The target was bacterial orotate phosphoribosyltransferase: MNCELEVADILLKSGCLQLRPSDPFHYASGLRGPIYCDNRQLLSLPAHRKKIVKYFIEKLNESGWGFDQLAGLATAGIPHCSFIAHEIDSPMIYIRSKAKGHGKQNQVEGKYSSGQSIVLIEDLINQGKSLQDALEGAIASGLKPVGVLSIVSYEMEQAKKVIEKFNIESISLTNFSTITSLALEQKLISAEEHVMLNSWQSDPVAWSSSLS

The starting minibinder, which served as the first template: MEEVYENFLEMLRDEGVDEDVYEEAKRRFRIIVDEMEELAENGGSSARIYELISELDDFLSENIEGFDSLPDFMMQ

A model of the two together, with the target as the first chain:
Amino acid sequence: MNCELEVADILLKSGCLQLRPSDPFHYASGLRGPIYCDNRQLLSLPAHRKKIVKYFIEKLNESGWGFDQLAGLATAGIPHCSFIAHEIDSPMIYIRSKAKGHGKQNQVEGKYSSGQSIVLIEDLINQGKSLQDALEGAIASGLKPVGVLSIVSYEMEQAKKVIEKFNIESISLTNFSTITSLALEQKLISAEEHVMLNSWQSDPVAWSSSLS
Amino acid sequence: MEEVYENFLEMLRDEGVDEDVYEEAKRRFRIIVDEMEELAENGGSSARIYELISELDDFLSENIEGFDSLPDFMMQ
Repeated sequence: MNCELEVADILLKSGCLQLRPSDPFHYASGLRGPIYCDNRQLLSLPAHRKKIVKYFIEKLNESGWGFDQLAGLATAGIPHCSFIAHEIDSPMIYIRSKAKGHGKQNQVEGKYSSGQSIVLIEDLINQGKSLQDALEGAIASGLKPVGVLSIVSYEMEQAKKVIEKFNIESISLTNFSTITSLALEQKLISAEEHVMLNSWQSDPVAWSSSLS
Repeated sequence: MEEVYENFLEMLRDEGVDEDVYEEAKRRFRIIVDEMEELAENGGSSARIYELISELDDFLSENIEGFDSLPDFMMQ
């Protein structure tokens, strides 16, 4: 079974990921968008959760990445990182949300040594800023990120720039292109709505501005 | 766009920031909202808006302990 397709199907069927291009969500900011993703719900769905963990392990094995520890990105990446680490008997650490400013604390929690390589585990990569902050925190602690595994990537240009800047690899179990194509095939959205989703993905600010 | 502006201010208040951080973030976000309104009315490129978001995000990250992400706040 294709990982990208099965994970996309899980997220759509469970409602963890919802598409409403014709009746957009109101984000906390007040901006509008056609997609909402809350994968925290997977934690309460053991059958789906087990499949997600299985796919993470498959992708990790296929990557050929050498690493000393797994690193869960706070907060939503930590539970999945824990499930993976438990299953493969890997050490793990986690990286708190970025804290800057005077008197800052170490972002990395757990036992580690400078020079260790890590693979980051994340829930969703949207714009990539949280990923960037975690990468900076890890590097500041002397760790060497190799790559990031995530459940979903929105394939945003800003996130691609972060990945390139830090010279890591990124693997997602599924992505925006796969999710929206599957939704079209399953007739959850129309062809016109598929175009609307792609327009948002290309420029969310312009998309939201045009709704005014 | 006033709703977007006011929601941002509410987020800042919830963070409990110092008054001078609040006022500067407020000033910078007003510019972003104004640029978004101009884009909606007159078209053009959104590139400047993304630059302003990035600059404000850096400011917030430097001045608010535990601040996550302005782009993610705005777009999810």

All structures and binding effects were computed from models of the complex, not measured.

The first design carried p.Met75Phe in helix 4, and the modelled interface improved. Methionine had rested only against target Pro204, whereas phenylalanine also reached target Leu31 and Val205. The broad, rigid ring probably filled the space between these nonpolar residues better than a flexible chain did. This design became the template.

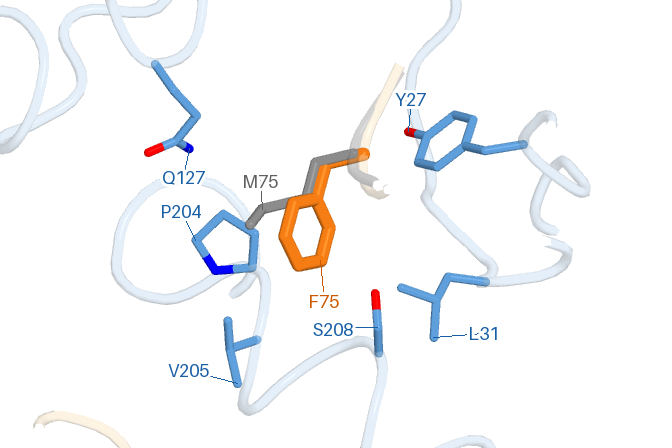
The p.Met75Phe site, with the old side chain in gray, the new one in orange, and target residues including Leu31, Pro204 and Val205 in blue. Throughout, dashed lines are the polar contacts of just the one model drawn; the description keeps to bonds found in a majority of the models.

With p.Tyr50His + p.Gln76Trp, the modelled interaction got weaker. In helix 3, histidine kept tyrosine's hydrogen bond to target Asp203 but lost the one to the backbone of target Val205. At the binder's C-terminus, tryptophan lay against target Asn126, to which glutamine had been hydrogen-bonded. Either lost bond could have mattered, and the template stayed as it was.

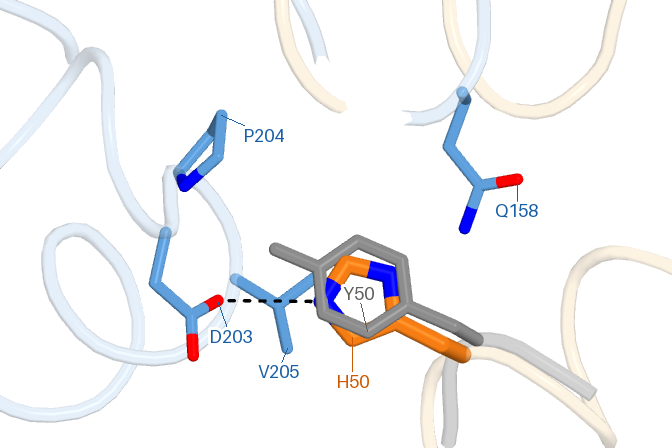
The p.Tyr50His site with target Asp203, Pro204 and Val205.

The pair p.Val4Ile + p.Gly66Asp had a strongly negative predicted effect and was dropped. Isoleucine in helix 1 touched target Gly30 and Leu31, as valine had, while binder loop position 66 only grazed target Lys98 before and after. Elsewhere, binder Met1, Ser46 and Asp68 lost contacts with target Leu31, Val205 and Lys98, respectively. The harm seemed indirect and could not be assigned to either mutation.

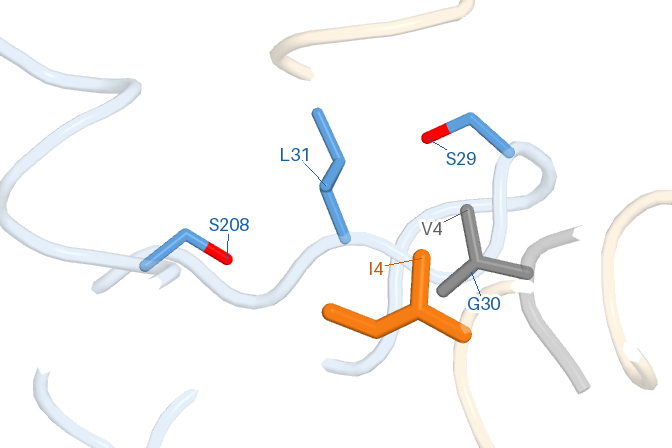
The p.Val4Ile site with target Ser29, Gly30 and Leu31.

In helix 3, p.Ser54Asp left predicted binding about the same. Serine had made no stable contact, and aspartate formed a salt bridge with target Lys129, but the backbone of binder Asp68 lost its hydrogen bond to target Lys98. Gain and loss may have cancelled, and the template kept serine.

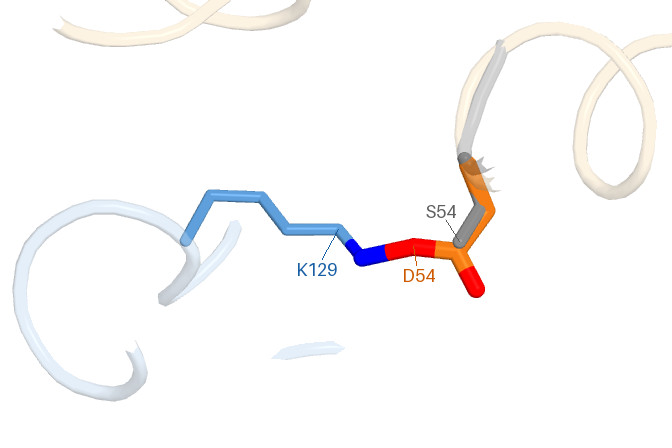
The p.Ser54Asp site with target Lys129.

One helical turn along, p.Asp57Gln made the design much less likely to bind, by the model. Glutamine still lay against target Lys129 but lacked the charge for aspartate's salt bridge. The binder shifted, and its Met1 and Val4 came away from target Leu31. The charge pair apparently helped hold the binder in position, and aspartate was retained.

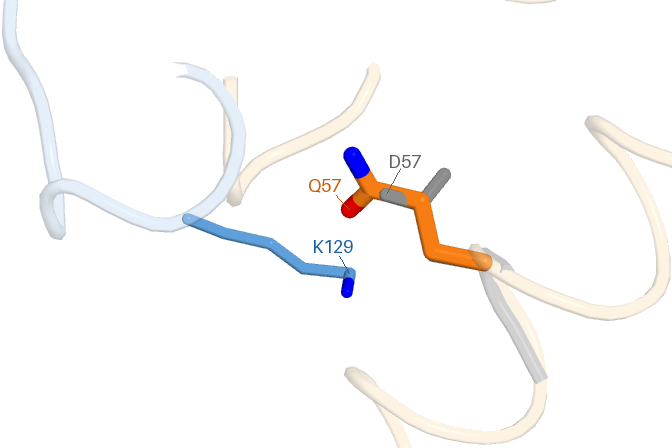
The p.Asp57Gln site with target Lys129, the old binder superimposed on the new pose.

At the N-terminus, p.Met1Tyr was expected to reduce affinity. Methionine had leaned on target Leu31, whereas tyrosine hydrogen-bonded to the backbone of target Ser209. Binder Met36 and Leu39 also gained contacts with that serine, but these seemingly could not replace the nonpolar contact with leucine. The template was unchanged.

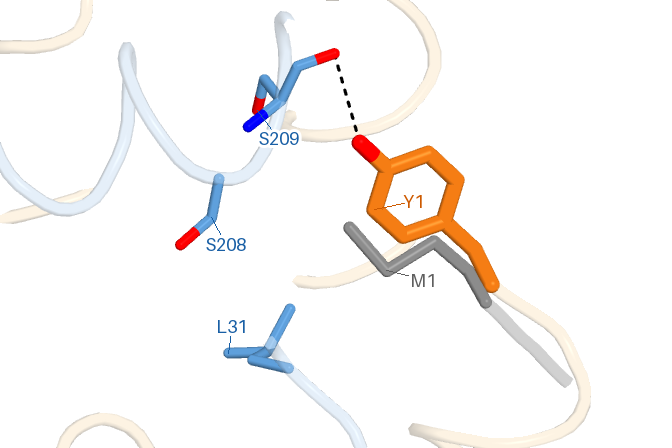
The p.Met1Tyr site with target Leu31, Ser208 and Ser209.

The predicted effect of p.Asn7Val, in helix 1, was roughly neutral. Valine still touched target Ser29 but could not reproduce asparagine's hydrogen bond to its backbone. Binder Phe73 also lost its contact with target Ala28 and its main-chain pairing with target Ser29. The contacts did not explain why these losses were tolerated, and the mutation was not adopted.

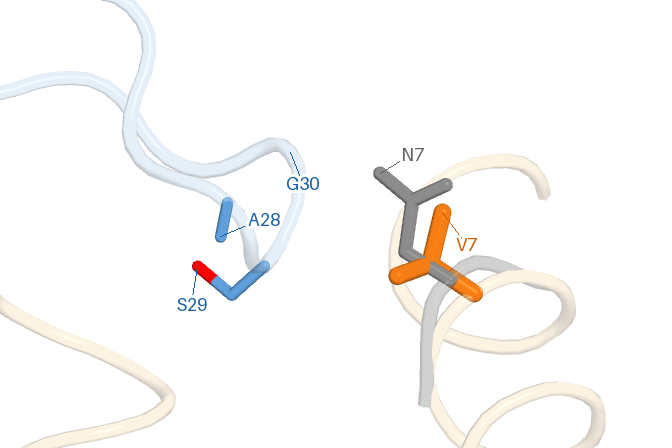
The p.Asn7Val site with target Ala28, Ser29 and Gly30.

After p.Ser61Asp in helix 3, the modelled interaction was about as strong as before. Serine had rested against target Lys98, while aspartate formed salt bridges with target Lys98 and Lys129. It also approached target Asp133, whose like charge may have offset the attraction. Serine remained in the template.

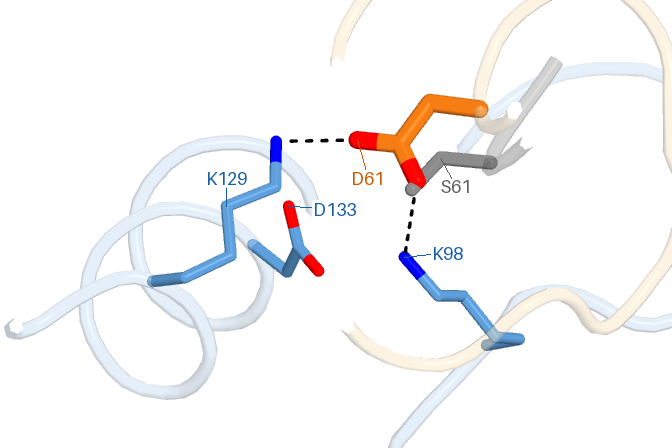
The p.Ser61Asp site with target Lys98, Lys129 and Asp133.

When p.Ser46Arg was introduced near the start of helix 3, the modelled interface deteriorated sharply. Arginine replaced serine's hydrogen bond to target Asp203 with a salt bridge and gave up the contact with target Val205. Binder Tyr50 meanwhile lost its hydrogen bonds to both residues. The long side chain probably disrupted a close-fitting network worth more than the new charge pair, and the design was set aside.

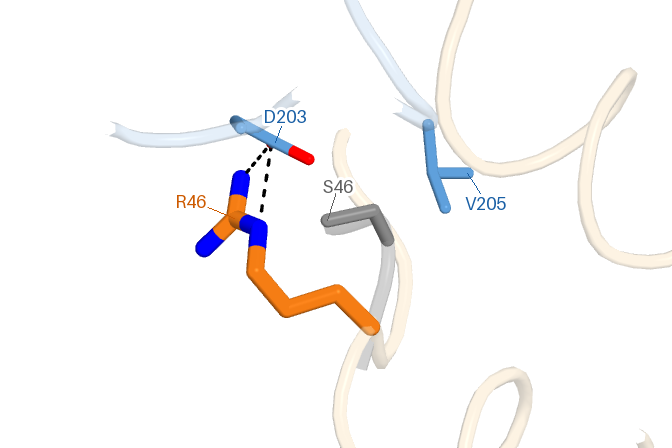
The p.Ser46Arg site with target Asp203 and Val205.

The design with p.Met1Phe was less likely to bind, by the model, and was not kept. The N-terminal ring settled against target Ser209 and Ser212, leaving methionine's partner, target Leu31. Tyrosine had left the same residue, suggesting that an aromatic ring here could not follow methionine's path to the leucine.

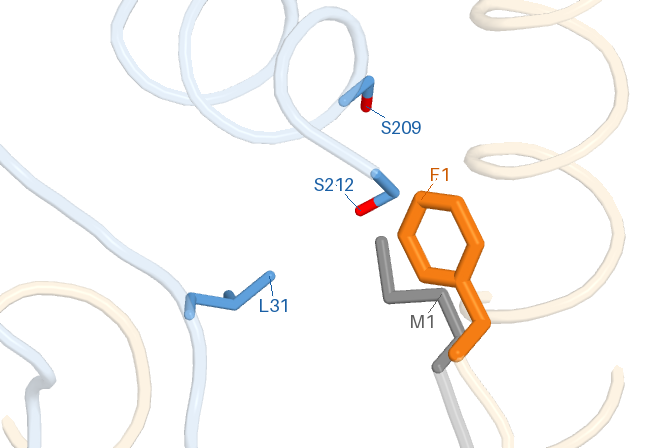
The p.Met1Phe site with target Leu31, Ser209 and Ser212.

For p.Ser46Trp, the predicted effect was negative. Tryptophan lay against target Pro204 and Val205 but lacked serine's hydrogen bond to target Asp203. Binder Met36, Ala40 and Ile49 also parted from target Leu31, Ser209 and Val205, respectively. As with arginine, bulk at this helix 3 position seemed to disturb other contacts, and serine stayed.

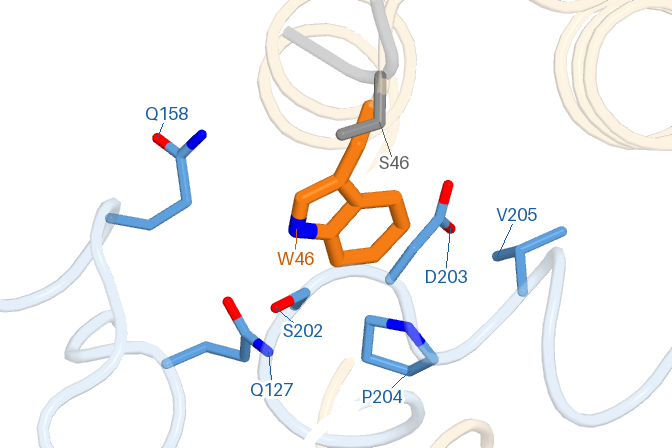
The p.Ser46Trp site with target Asp203, Pro204 and Val205, the old binder superimposed on the new pose.

In helix 2, p.Arg28Phe made no appreciable difference to expected affinity and was not carried forward. Neither side chain consistently reached the target, which probably explained the indifference, although binder Met36 lost its contact with target Val205.

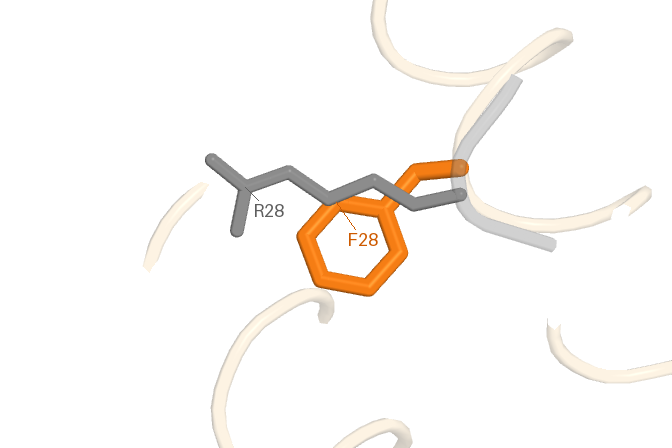
The p.Arg28Phe site, with no target residue near enough to be drawn.

With p.Pro71Tyr + p.Phe73Trp in helix 4, the modelled interaction got stronger. Tyrosine kept proline's contact with target Gln127 and added a hydrogen bond to it. Tryptophan, like phenylalanine, covered target Ala28 and Ser29 and paired with the latter's backbone, though another hydrogen bond to that serine disappeared. Binder Phe75 also reached target Ser208. The new bond or the larger ring could have helped, but neither mutation was tested alone. Both entered the template.

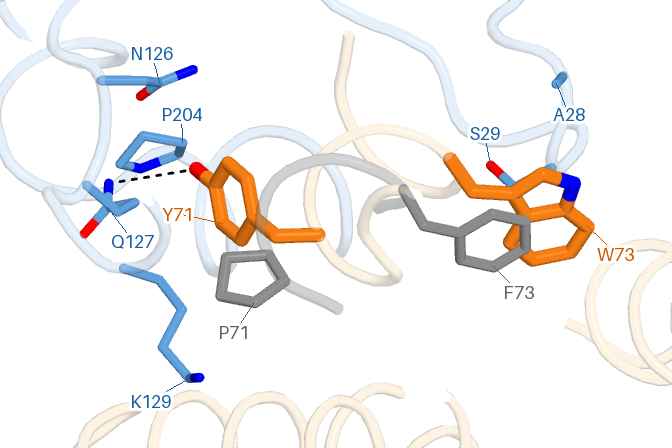
The p.Pro71Tyr + p.Phe73Trp sites with target Ala28, Ser29 and Gln127.

On this template, p.Val4Ile + p.Met74Tyr was expected to reduce affinity greatly. Both new side chains touched target Leu31 but no longer fitted against target Ser29, although the binder backbone at position 74 kept its hydrogen bond there. Binder Met1 and Met36 lost hold of target Leu31, suggesting that one or both larger residues crowded the group around it. Neither was kept.

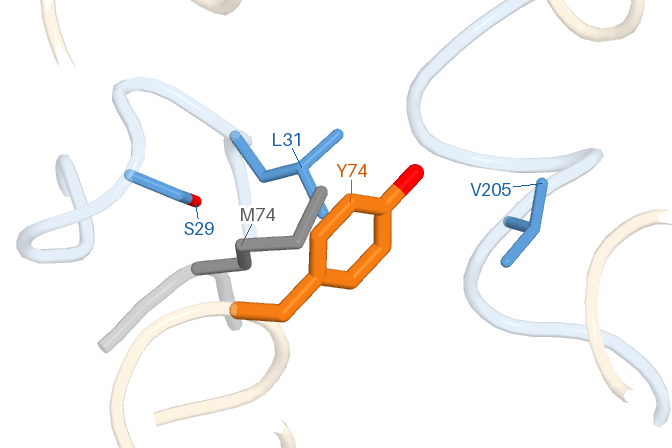
The p.Met74Tyr site with target Ser29, Leu31 and Val205.

Under p.Val4Ile + p.Trp73Phe, the modelled interface deteriorated, and the template stood. The restored phenylalanine made the same contacts as tryptophan, while isoleucine lacked valine's contact with target Ser29. Binder Gln76 lost its hydrogen bond to target Asn126, and binder Met1 left target Leu31, as in every design carrying p.Val4Ile. That pattern cast suspicion on the extra methyl group, although it was never tested in isolation.

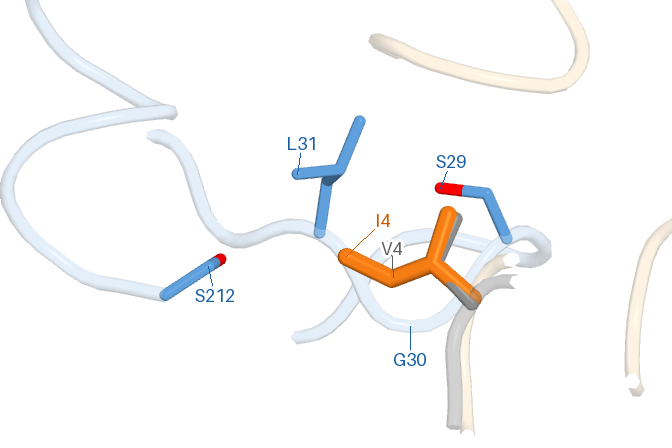
The p.Val4Ile site with target Ser29, Gly30, Leu31 and Ser212.

The helix 4 mutation p.Met74Lys made binding far less likely, by the model, and was discarded. Methionine had nestled against target Ser29 and Leu31, but the variant could not be placed reliably, so its contacts were unknown. The cost of burying a charge beside leucine was a plausible cause.

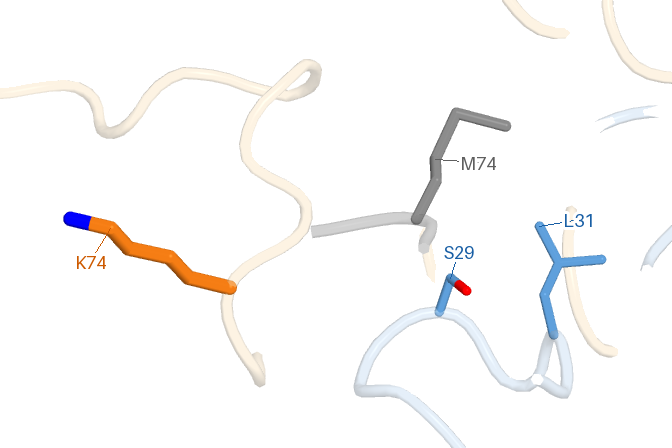
The p.Met74Lys site with target Ser29 and Leu31, the variant superimposed on the template's pose.

In helix 2, p.Met36Thr weakened the modelled interaction and was not adopted. Methionine had spanned target Leu31, Val205 and Ser209, whereas threonine touched only the serine. The branched, polar side chain was probably too short to reach the nonpolar patch.

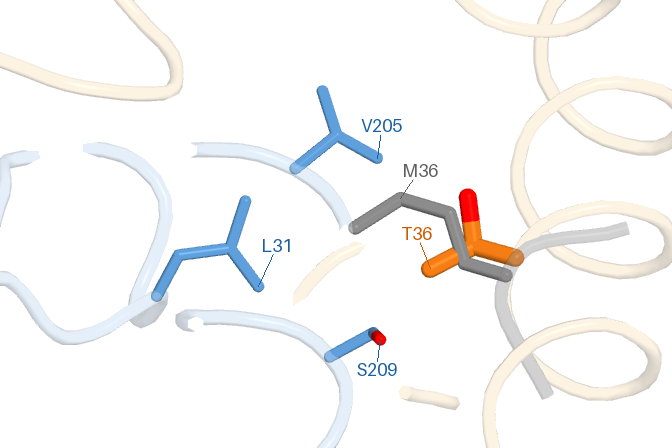
The p.Met36Thr site with target Leu31, Val205 and Ser209.

The best design overall carried p.Pro71Tyr + p.Phe73Trp + p.Met75Phe. Its interface was predicted with confidence, and it was far more likely to bind than the starting design, by the model.

Its sequence was: MEEVYENFLEMLRDEGVDEDVYEEAKRRFRIIVDEMEELAENGGSSARIYELISELDDFLSENIEGFDSLYDWMFQ

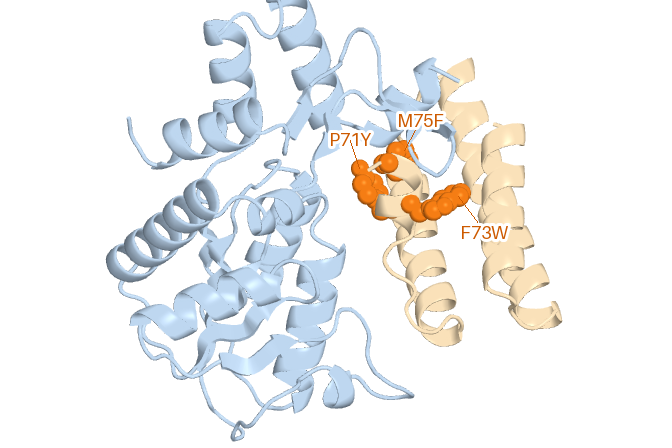
The final complex, with the target in pale blue, the binder in pale orange, and the side chains that differ from the start as orange spheres.

The predictions favored a closely fitted nonpolar group around target Leu31 and Val205. On the binder, this meant phenylalanine at 75, flexible methionines at 1, 36 and 74, and probably valine rather than isoleucine at 4. Binder Tyr71 and Trp73 were favored as a pair, the former against target Gln127 and the latter against target Ala28 and Ser29.

Among the polar contacts, the models preferred a small hydrogen-bonding serine at binder position 46, facing target Asp203, and a negative charge at binder position 57, facing target Lys129. The hydrogen bonds of binder Tyr50 and Gln76 also appeared worth preserving, although these residues were changed only together. Extra salt bridges from binder positions 54 and 61 brought no predicted gain.

The binder changes to avoid, by the predictions, were aromatic rings at 1, a short polar residue at 36, bulk at 46, loss of the charge at 57, and a positive charge or possibly a large ring at 74.